The target is an integrase zinc-binding domain-containing protein from Sesamum latifolium, possibly just one domain of it: MGEPWFADFANFLAGKVIPSHLSYQQRKRFFSDIKYYLWDEPYLYKQCGNGMVRRCVSEEEIQSILGFCHDREVGGQHGGAKTAAKVLQCGFYWPSLFKDAHKVQQQFSRVGFTLDKPKDSP

The starting binder is a nanobody: DVQLQESGGGLVQAGGSLRLSCAASGSILSLALIGWWRQAPGKEREFVARISKRGSILLADSVKGRFTISIDSAENTLALQMNRLKPEDTAVYYCFAFRGQNYWGQGTQVTVSS

Predicted complex (target, then binder):
Amino acid sequence: MGEPWFADFANFLAGKVIPSHLSYQQRKRFFSDIKYYLWDEPYLYKQCGNGMVRRCVSEEEIQSILGFCHDREVGGQHGGAKTAAKVLQCGFYWPSLFKDAHKVQQQFSRVGFTLDKPKDSP
Amino acid sequence: DVQLQESGGGLVQAGGSLRLSCAASGSILSLALIGWWRQAPGKEREFVARISKRGSILLADSVKGRFTISIDSAENTLALQMNRLKPEDTAVYYCFAFRGQNYWGQGTQVTVSS
């Protein structure tokens, strides 16, 4: 059972649990970053710079969302940037989304493809 | 569905003060966040201040020490007290809320003359 990348944020915002495994510098960064995260049960959201609030996505969902957004690009011109833009347009966020969108374009492999519909975003 | 209505905008001289209000449909305390953004002509909309459901306040660096954000739960309104206003604060100010999706008011104009 792996914890999602946002687990410390969600645990703190939902239950006031301060992560114990962070170094001093990591704790400073954590408390700086947490200002932009919002807990709205059952999901964690991030407030982005353009005013949009997007759902934080766990690693389990990333490949399904990337595949969904990649497959729905039309016009024949594809690219990691267009897939990433679609992910953002759908209201999803994770820290490496641009890197992951470009990697999907390079490797184009659908591991055990069962496309889960992304949960409704704000 | 959340409906937001701003009021209190206007013309004010530099160094002056202005207080904006935002009325929300339904309970303001049920929102994951409520706050203020602004947009000056020719610029992108920028964050000003917000309060989260848990009471956490965040202010943009450009307004810290000058602006105060608060909720009046009895009146079900959000307020932005703006002190020591500068011409750079001239913008349309939007009330913003989040609960499952983004909600925006229509905006109220704030003009700060030198």

The site combines helical target residues (Phe12, Leu13 and Ile34 to Tyr36) with strand residues including Leu38, Trp39, Asp40, Tyr45, Gln47 and Val53. Numbering runs sequentially along each chain, with no antibody scheme. All structures and binding effects here are computed, and none has been tested experimentally.

At the start, the nanobody's CDR1 loop rests Ala32 on the target's Asp40 and Leu33 on its Leu38. CDR2 faces the helices through Arg50, Arg54 and Leu58, while CDR3 sets Phe98 against the target's Tyr45 and Val53. Each candidate is made from the working design, the best so far, and compared with it.

The first candidate has isoleucine in place of Arg99, in CDR3, and is predicted to bind worse. The arginine only grazes the target's Asp40, yet with isoleucine the model finds no reliable pose. A positive charge near that acid may help even without close contact. Arg99 stays.

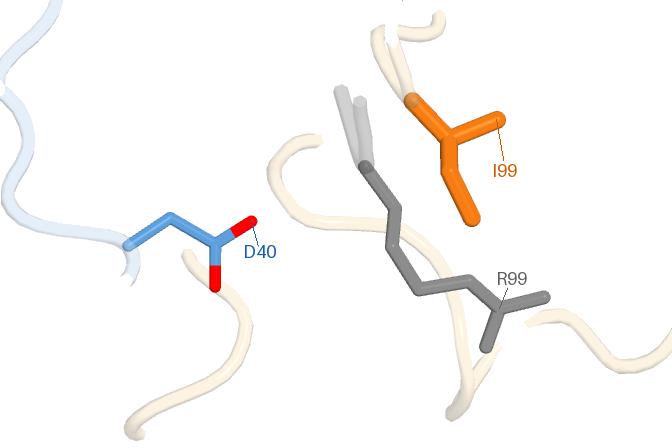
Isoleucine in place of Arg99 near the target's Asp40, with the old side chain gray, the new one orange and target residues blue. In every panel, a dashed line is a polar contact in that particular model; the description keeps to bonds found in a majority of the models.

Serine in place of Phe98 lowers predicted affinity. The phenylalanine ring lies against the target's Tyr45 and Val53, and the serine version has no dependable placement. A small polar group probably cannot cover this hydrophobic patch, so the ring is kept.

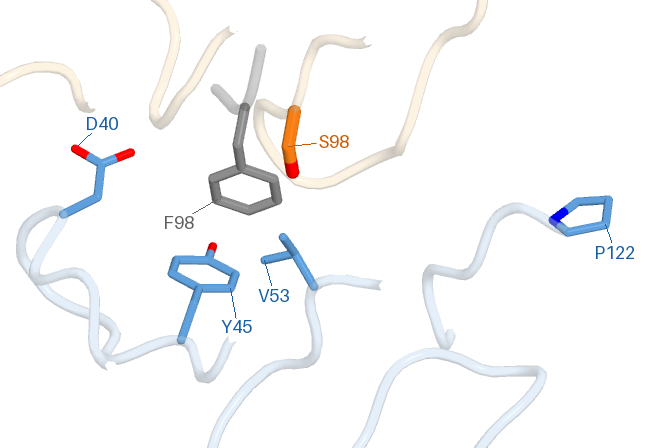
Serine in place of Phe98, with the target's Asp40, Tyr45 and Val53.

With aspartate in place of Asn102, also in CDR3, the candidate is superior by the score. Asparagine brushes the target's Met52 and Val53, and aspartate brushes only Met52. The substitution adds a negative charge at nearly the same size, but these faint contacts do not explain the gain. Asp102 enters the working design.

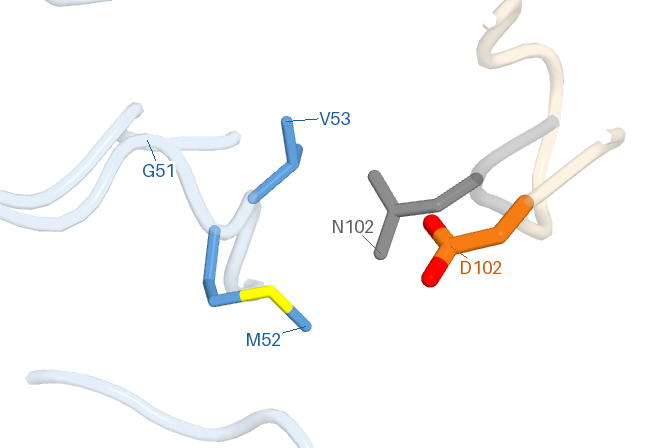
Aspartate in place of Asn102, beside the target's Gly51, Met52 and Val53.

Lysine in place of Arg50, together with valine in place of Leu58, is predicted to bind much worse. Arg50 hydrogen-bonds to the target's Gln47 and the backbone of its Lys35, while Leu58 leans on its Tyr36. After the change, no pose is convincing. Lysine lacks arginine's broad hydrogen-bonding head and valine has less reach than leucine, so either could be responsible. Both are dropped.

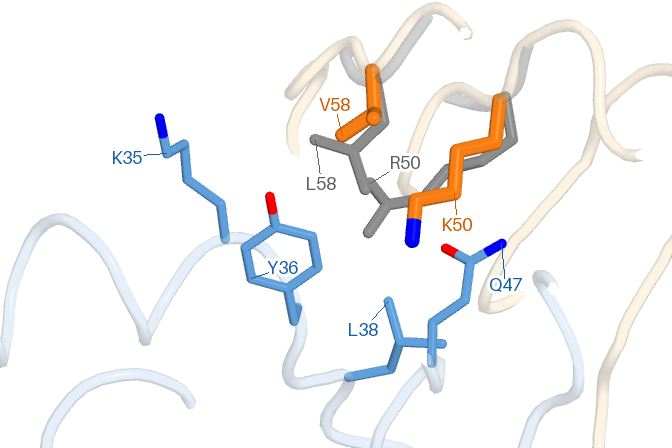
Lysine in place of Arg50 and valine in place of Leu58, laid onto the earlier pose near the target's Lys35, Tyr36, Leu38 and Gln47.

Another pair, methionine in place of Leu33 and arginine in place of Lys53, is predicted to stabilize the complex. Methionine keeps leucine's contact with the target's Leu38. In CDR2, where lysine had no lasting partner, arginine forms a hydrogen bond to the backbone of the target's Trp39. That bond is a plausible source of the gain, though the two effects cannot be separated. Both substitutions are carried forward.

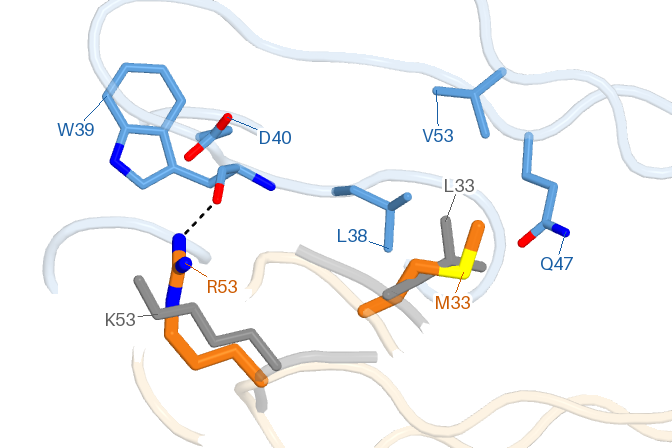
Methionine in place of Leu33 and arginine in place of Lys53, with the target's Leu38, Trp39 and Asp40.

Predicted affinity is higher with asparagine in place of Arg54. The arginine hydrogen-bonds to the backbone of the target's Leu13 and lies against Leu13 and Lys16, which puts two positive charges close together. Neutral asparagine makes only light contact with Leu13. Relief from repulsion apparently outweighs the lost contacts, and Asn54 joins the working design.

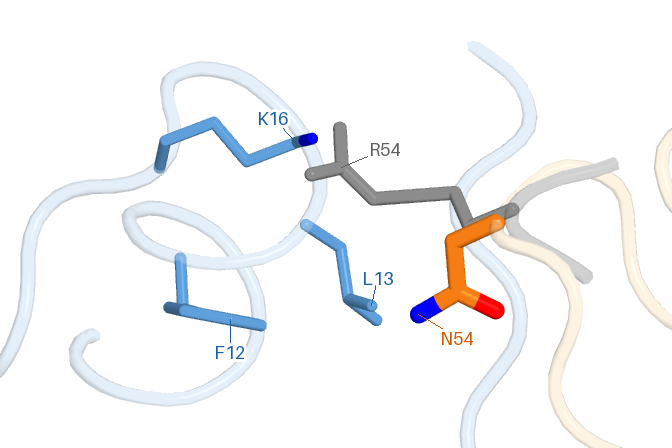
Asparagine in place of Arg54, near the target's Phe12, Leu13 and Lys16.

Arginine in place of Gln101 leaves predicted binding about the same. Neither side chain at this CDR3 position holds a contact with the target, so the new charge seems to have nothing to act on. The glutamine remains.

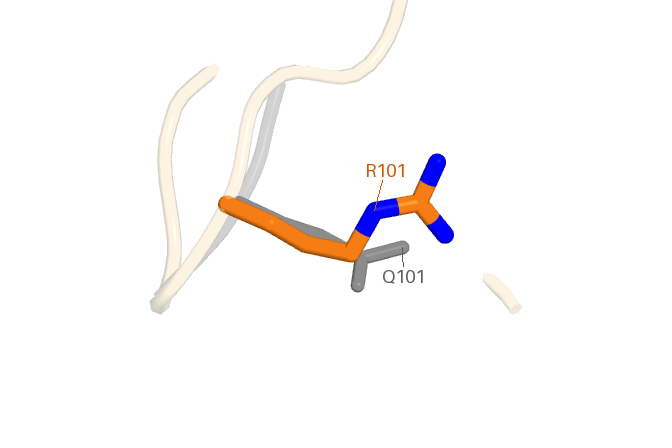
Arginine in place of Gln101, with no target residue close enough to draw.

Asparagine in place of Ala32 is predicted to destabilize the complex severely. Alanine's methyl group sits directly against the target's Asp40, and the asparagine candidate cannot be placed with confidence. There is probably too little room for a larger, polar side chain. Ala32 is retained.

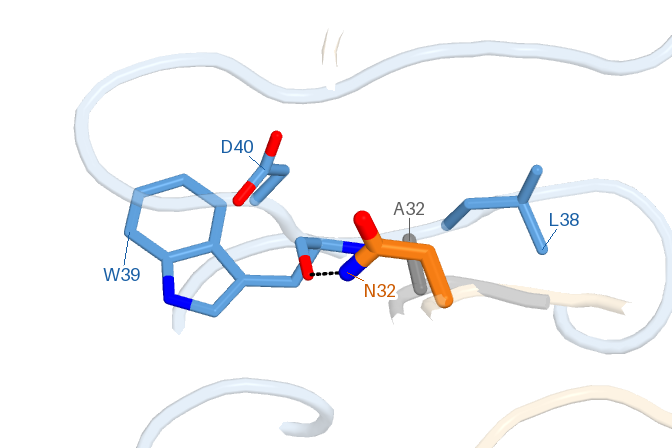
Asparagine in place of Ala32, by the target's Leu38, Trp39 and Asp40.

A candidate with lysine in place of Arg53 and leucine in place of Arg99 is inferior by the score. Here Arg53 is modeled with both its bond to the target's Trp39 backbone and a salt bridge to Asp40, and lysine holds neither. Leu99 skims Asp40 much as arginine did, but without the charge. Either substitution could cost something beside this acid, and both arginines stay.

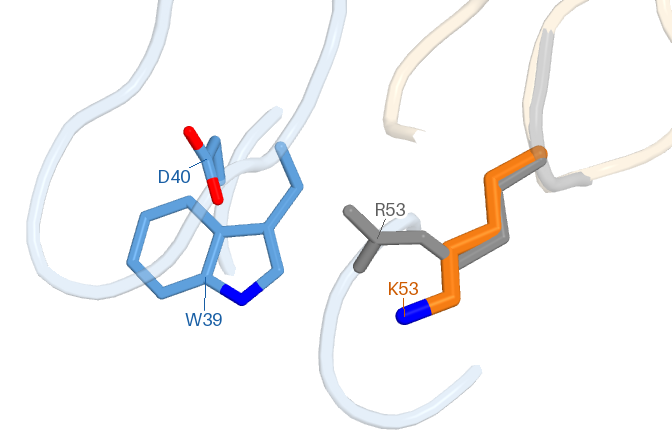
Lysine in place of Arg53, near the target's Trp39 and Asp40.

Glutamate in place of Ser56, in CDR2, makes no real difference to predicted affinity. Serine hardly reaches the target's Lys35, whereas glutamate lies against it. The opposite charges form no salt bridge in the model, which may be why the closer contact earns nothing. The substitution is not adopted.

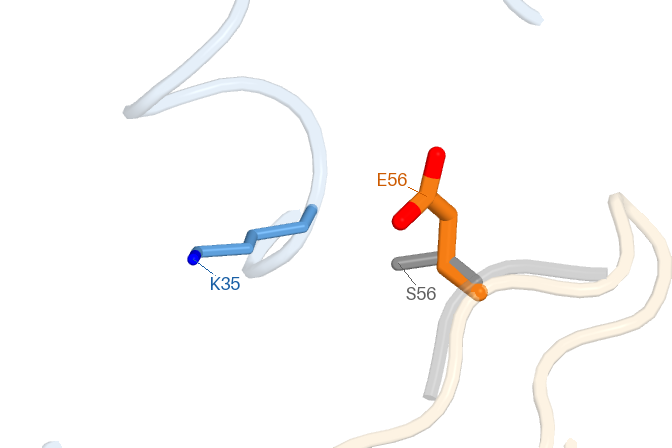
Glutamate in place of Ser56, next to the target's Lys35.

With tryptophan in place of Phe98, the candidate is about level by the score. The larger ring covers the same target residues, Tyr45 and Val53. The patch seems to accept either aromatic without rewarding extra bulk, and the working design keeps phenylalanine.

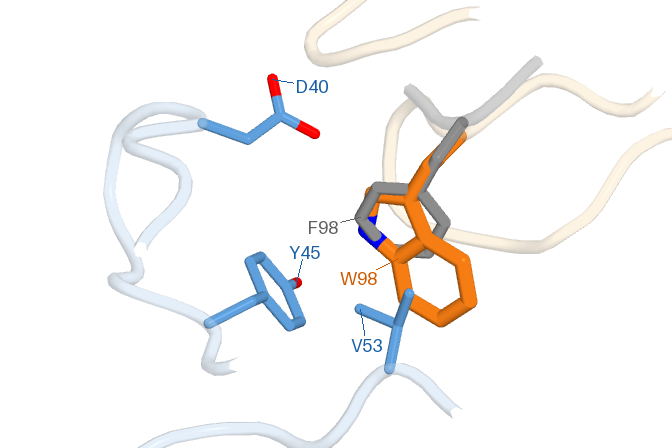
Tryptophan in place of Phe98, with the target's Asp40, Tyr45 and Val53.

Glutamate in place of Phe98 gives a far lower predicted affinity, and is discarded. The ring's contacts with the target's Tyr45 and Val53 give way to an uncertain pose. Like serine, glutamate removes hydrophobic cover, and it also brings a charge to a nonpolar patch near the target's Asp40, which could explain the larger loss.

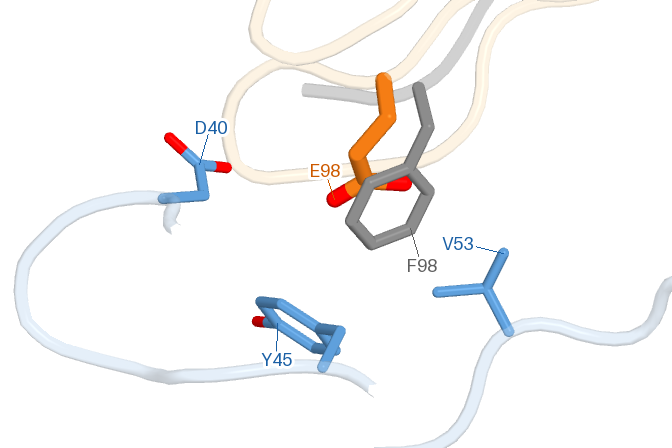
Glutamate in place of Phe98, with the target's Asp40, Tyr45 and Val53.

The candidate with lysine in place of Leu58 is predicted to bind far worse. Leucine nestles against the target's Tyr36 and Gln47, while lysine leaves the model without a trustworthy arrangement. A flexible, positive side chain is probably a poor fit here, especially near the target's Lys35. Leucine stays.

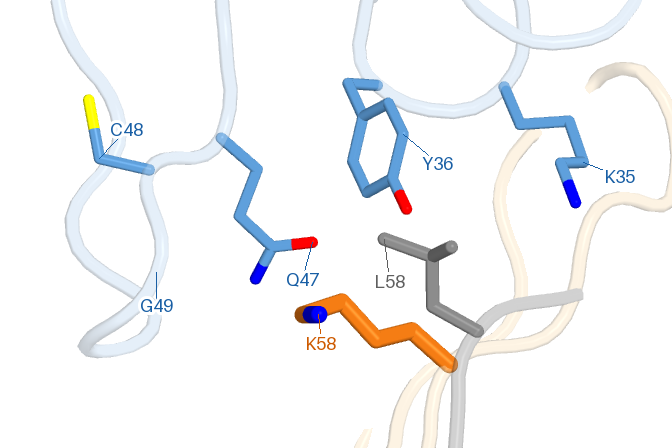
Lysine in place of Leu58, among the target's Lys35, Tyr36 and Gln47.

Tyrosine in place of Arg53 is predicted to destabilize the complex. It does find partners, lying on the target's Trp39 and hydrogen-bonding to the backbone of Leu13. But these apparently do not repay the loss of arginine's bond to the Trp39 backbone and its salt bridge with Asp40. Arg53 is kept.

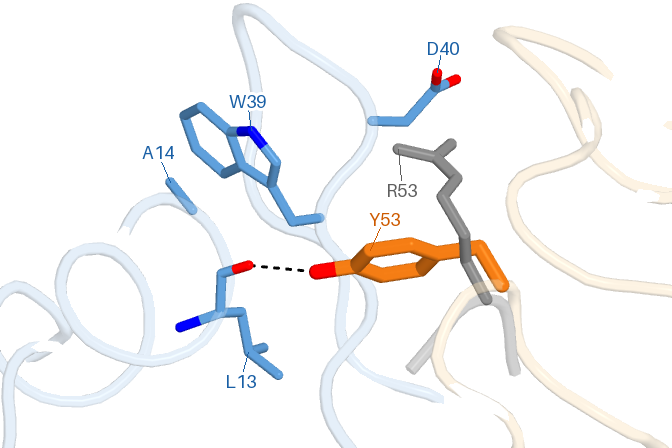
Tyrosine in place of Arg53, with the target's Leu13, Trp39 and Asp40.

Predicted affinity is lower with isoleucine in place of Ser52, in CDR2. Serine lightly touches the target's Leu38, and isoleucine instead grazes its Lys35 and Tyr37, while the binder's Met33 gains contact with the target's Val53. The contacts offer no clear explanation, although a branched side chain might crowd the loop. Serine remains.

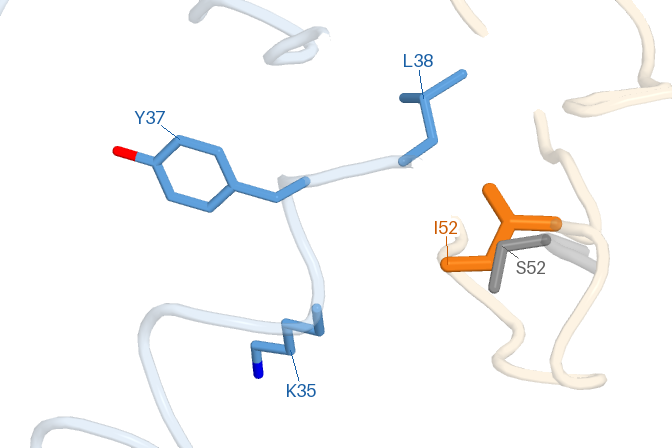
Isoleucine in place of Ser52, near the target's Lys35, Tyr37 and Leu38.

Tyrosine in place of Ser56 is predicted to bind better. Where serine only brushed the target's Lys35, the ring spreads over Leu13, Ile34 and Lys35. Its neighbors also engage: the binder's Asn54 hydrogen-bonds to the Leu13 backbone, and its Leu58 reaches Lys35. Given glutamate's neutral result, covering the helices' nonpolar surface seems more useful than offering an opposite charge. Tyr56 enters the working design.

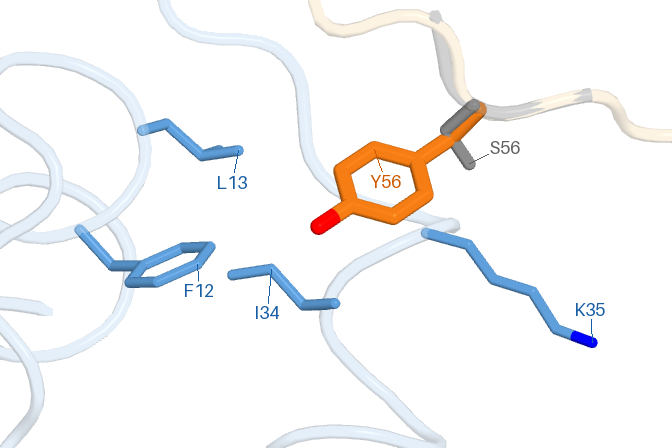
Tyrosine in place of Ser56, with the target's Phe12, Leu13, Ile34 and Lys35.

Combining isoleucine in place of Ser52 with tryptophan in place of Tyr56 gives a candidate that is inferior by the score. Isoleucine only skims the target's Tyr37 and Leu38. Tryptophan keeps the target's Ile34 and Lys35 but trades Leu13 for Phe12. The binder's Asn54 loses its hold on Leu13 and Arg50 stops resting on Gln47, although Met33 and Phe96 gain contacts. Since isoleucine was already unfavorable alone, tryptophan's own effect is uncertain. Neither is kept.

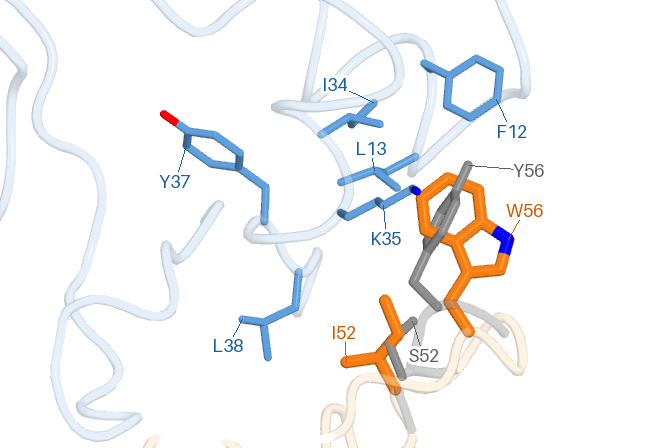
Tryptophan in place of Tyr56 and isoleucine in place of Ser52, with the target's Phe12, Leu13, Ile34, Lys35, Tyr37 and Leu38.

Tyrosine in place of Arg53, now tried alongside Tyr56, is predicted to bind worse. Arginine's hydrogen bond to the target's Trp39 backbone disappears, and this time tyrosine finds no stable partner. Both tyrosine candidates suggest that the position favors arginine's long, charged hydrogen-bond donor, so it stays.

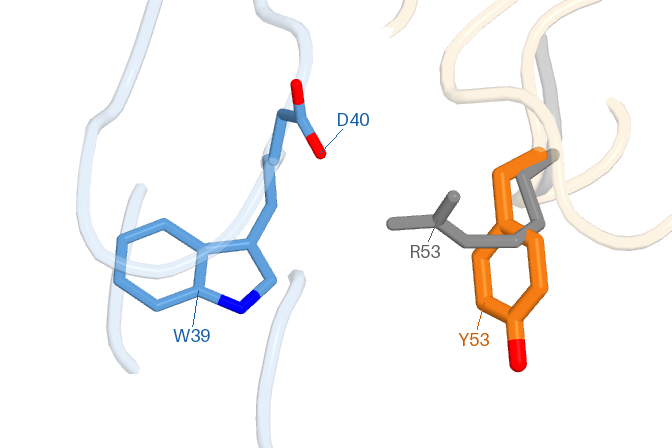
Tyrosine in place of Arg53, beside the target's Trp39 and Asp40.

Phenylalanine in place of Leu58 sharply lowers predicted affinity. Leucine touches the target's Lys35, Tyr36 and Gln47, but the ring lies on Leu13, Ile34 and Lys35, and the whole binder shifts. The framework's Trp37 and Phe47 gain contacts with the target's Gln47 and Lys35, respectively. Meanwhile Arg50 loses its bond to Gln47, and Arg53 its bond to the Trp39 backbone. The ring may be too bulky for leucine's niche, and it is rejected.

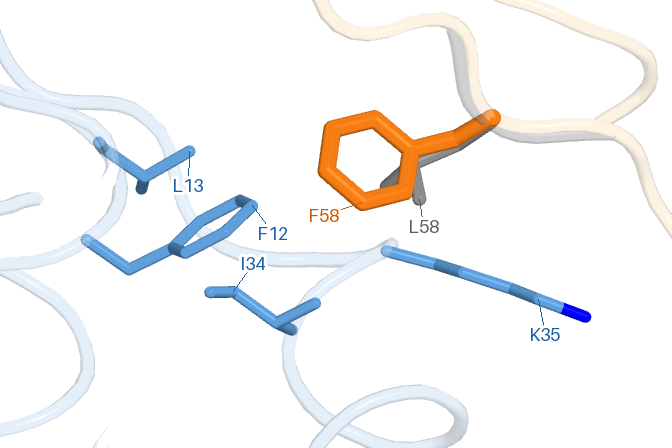
Phenylalanine in place of Leu58, with the old binder laid onto the new pose near the target's Phe12, Leu13, Ile34 and Lys35.

The best design overall carries Met33, Arg53, Asn54, Tyr56 and Asp102. It is predicted to bind far better than the starting nanobody, with moderate confidence in the modeled interface.

Its sequence is: DVQLQESGGGLVQAGGSLRLSCAASGSILSLAMIGWWRQAPGKEREFVARISRNGYILLADSVKGRFTISIDSAENTLALQMNRLKPEDTAVYYCFAFRGQDYWGQGTQVTVSS

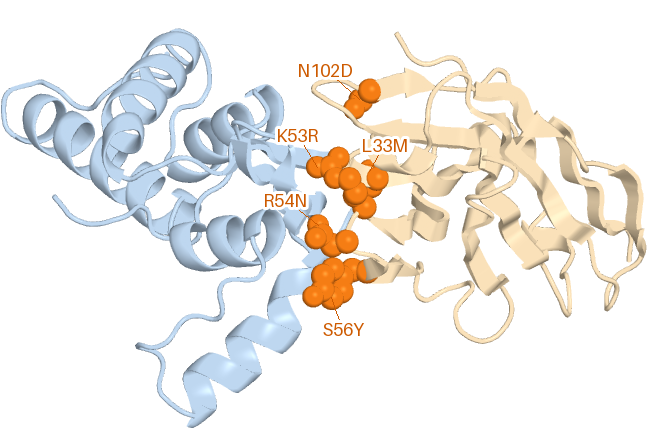
The final complex, with the target pale blue, the binder pale orange and the side chains that differ from the start as orange spheres.

For this target, the predictions favor well-fitted hydrophobic contacts supported by hydrogen bonds to its backbone. The binder does best with an aromatic ring at 98 over the target's Tyr45 and Val53, tyrosine at 56 over Leu13, Ile34 and Lys35, and leucine at 58 against Tyr36 and Gln47. Methionine at 33 covers the target's Leu38, and a small alanine at 32 fits against Asp40. The binder's Arg50 and Arg53 reach the backbone at Lys35 and Trp39, while a neutral asparagine at 54 suits the spot near the target's Lys16. The predictions also favor keeping Ser52, Arg99 and Asp102, for less clear reasons.

They argue against small polar or acidic residues at 98, added bulk at 32 or 52, a positive charge or a ring at 58, tyrosine at 53, and a positive side chain facing the target's Lys16.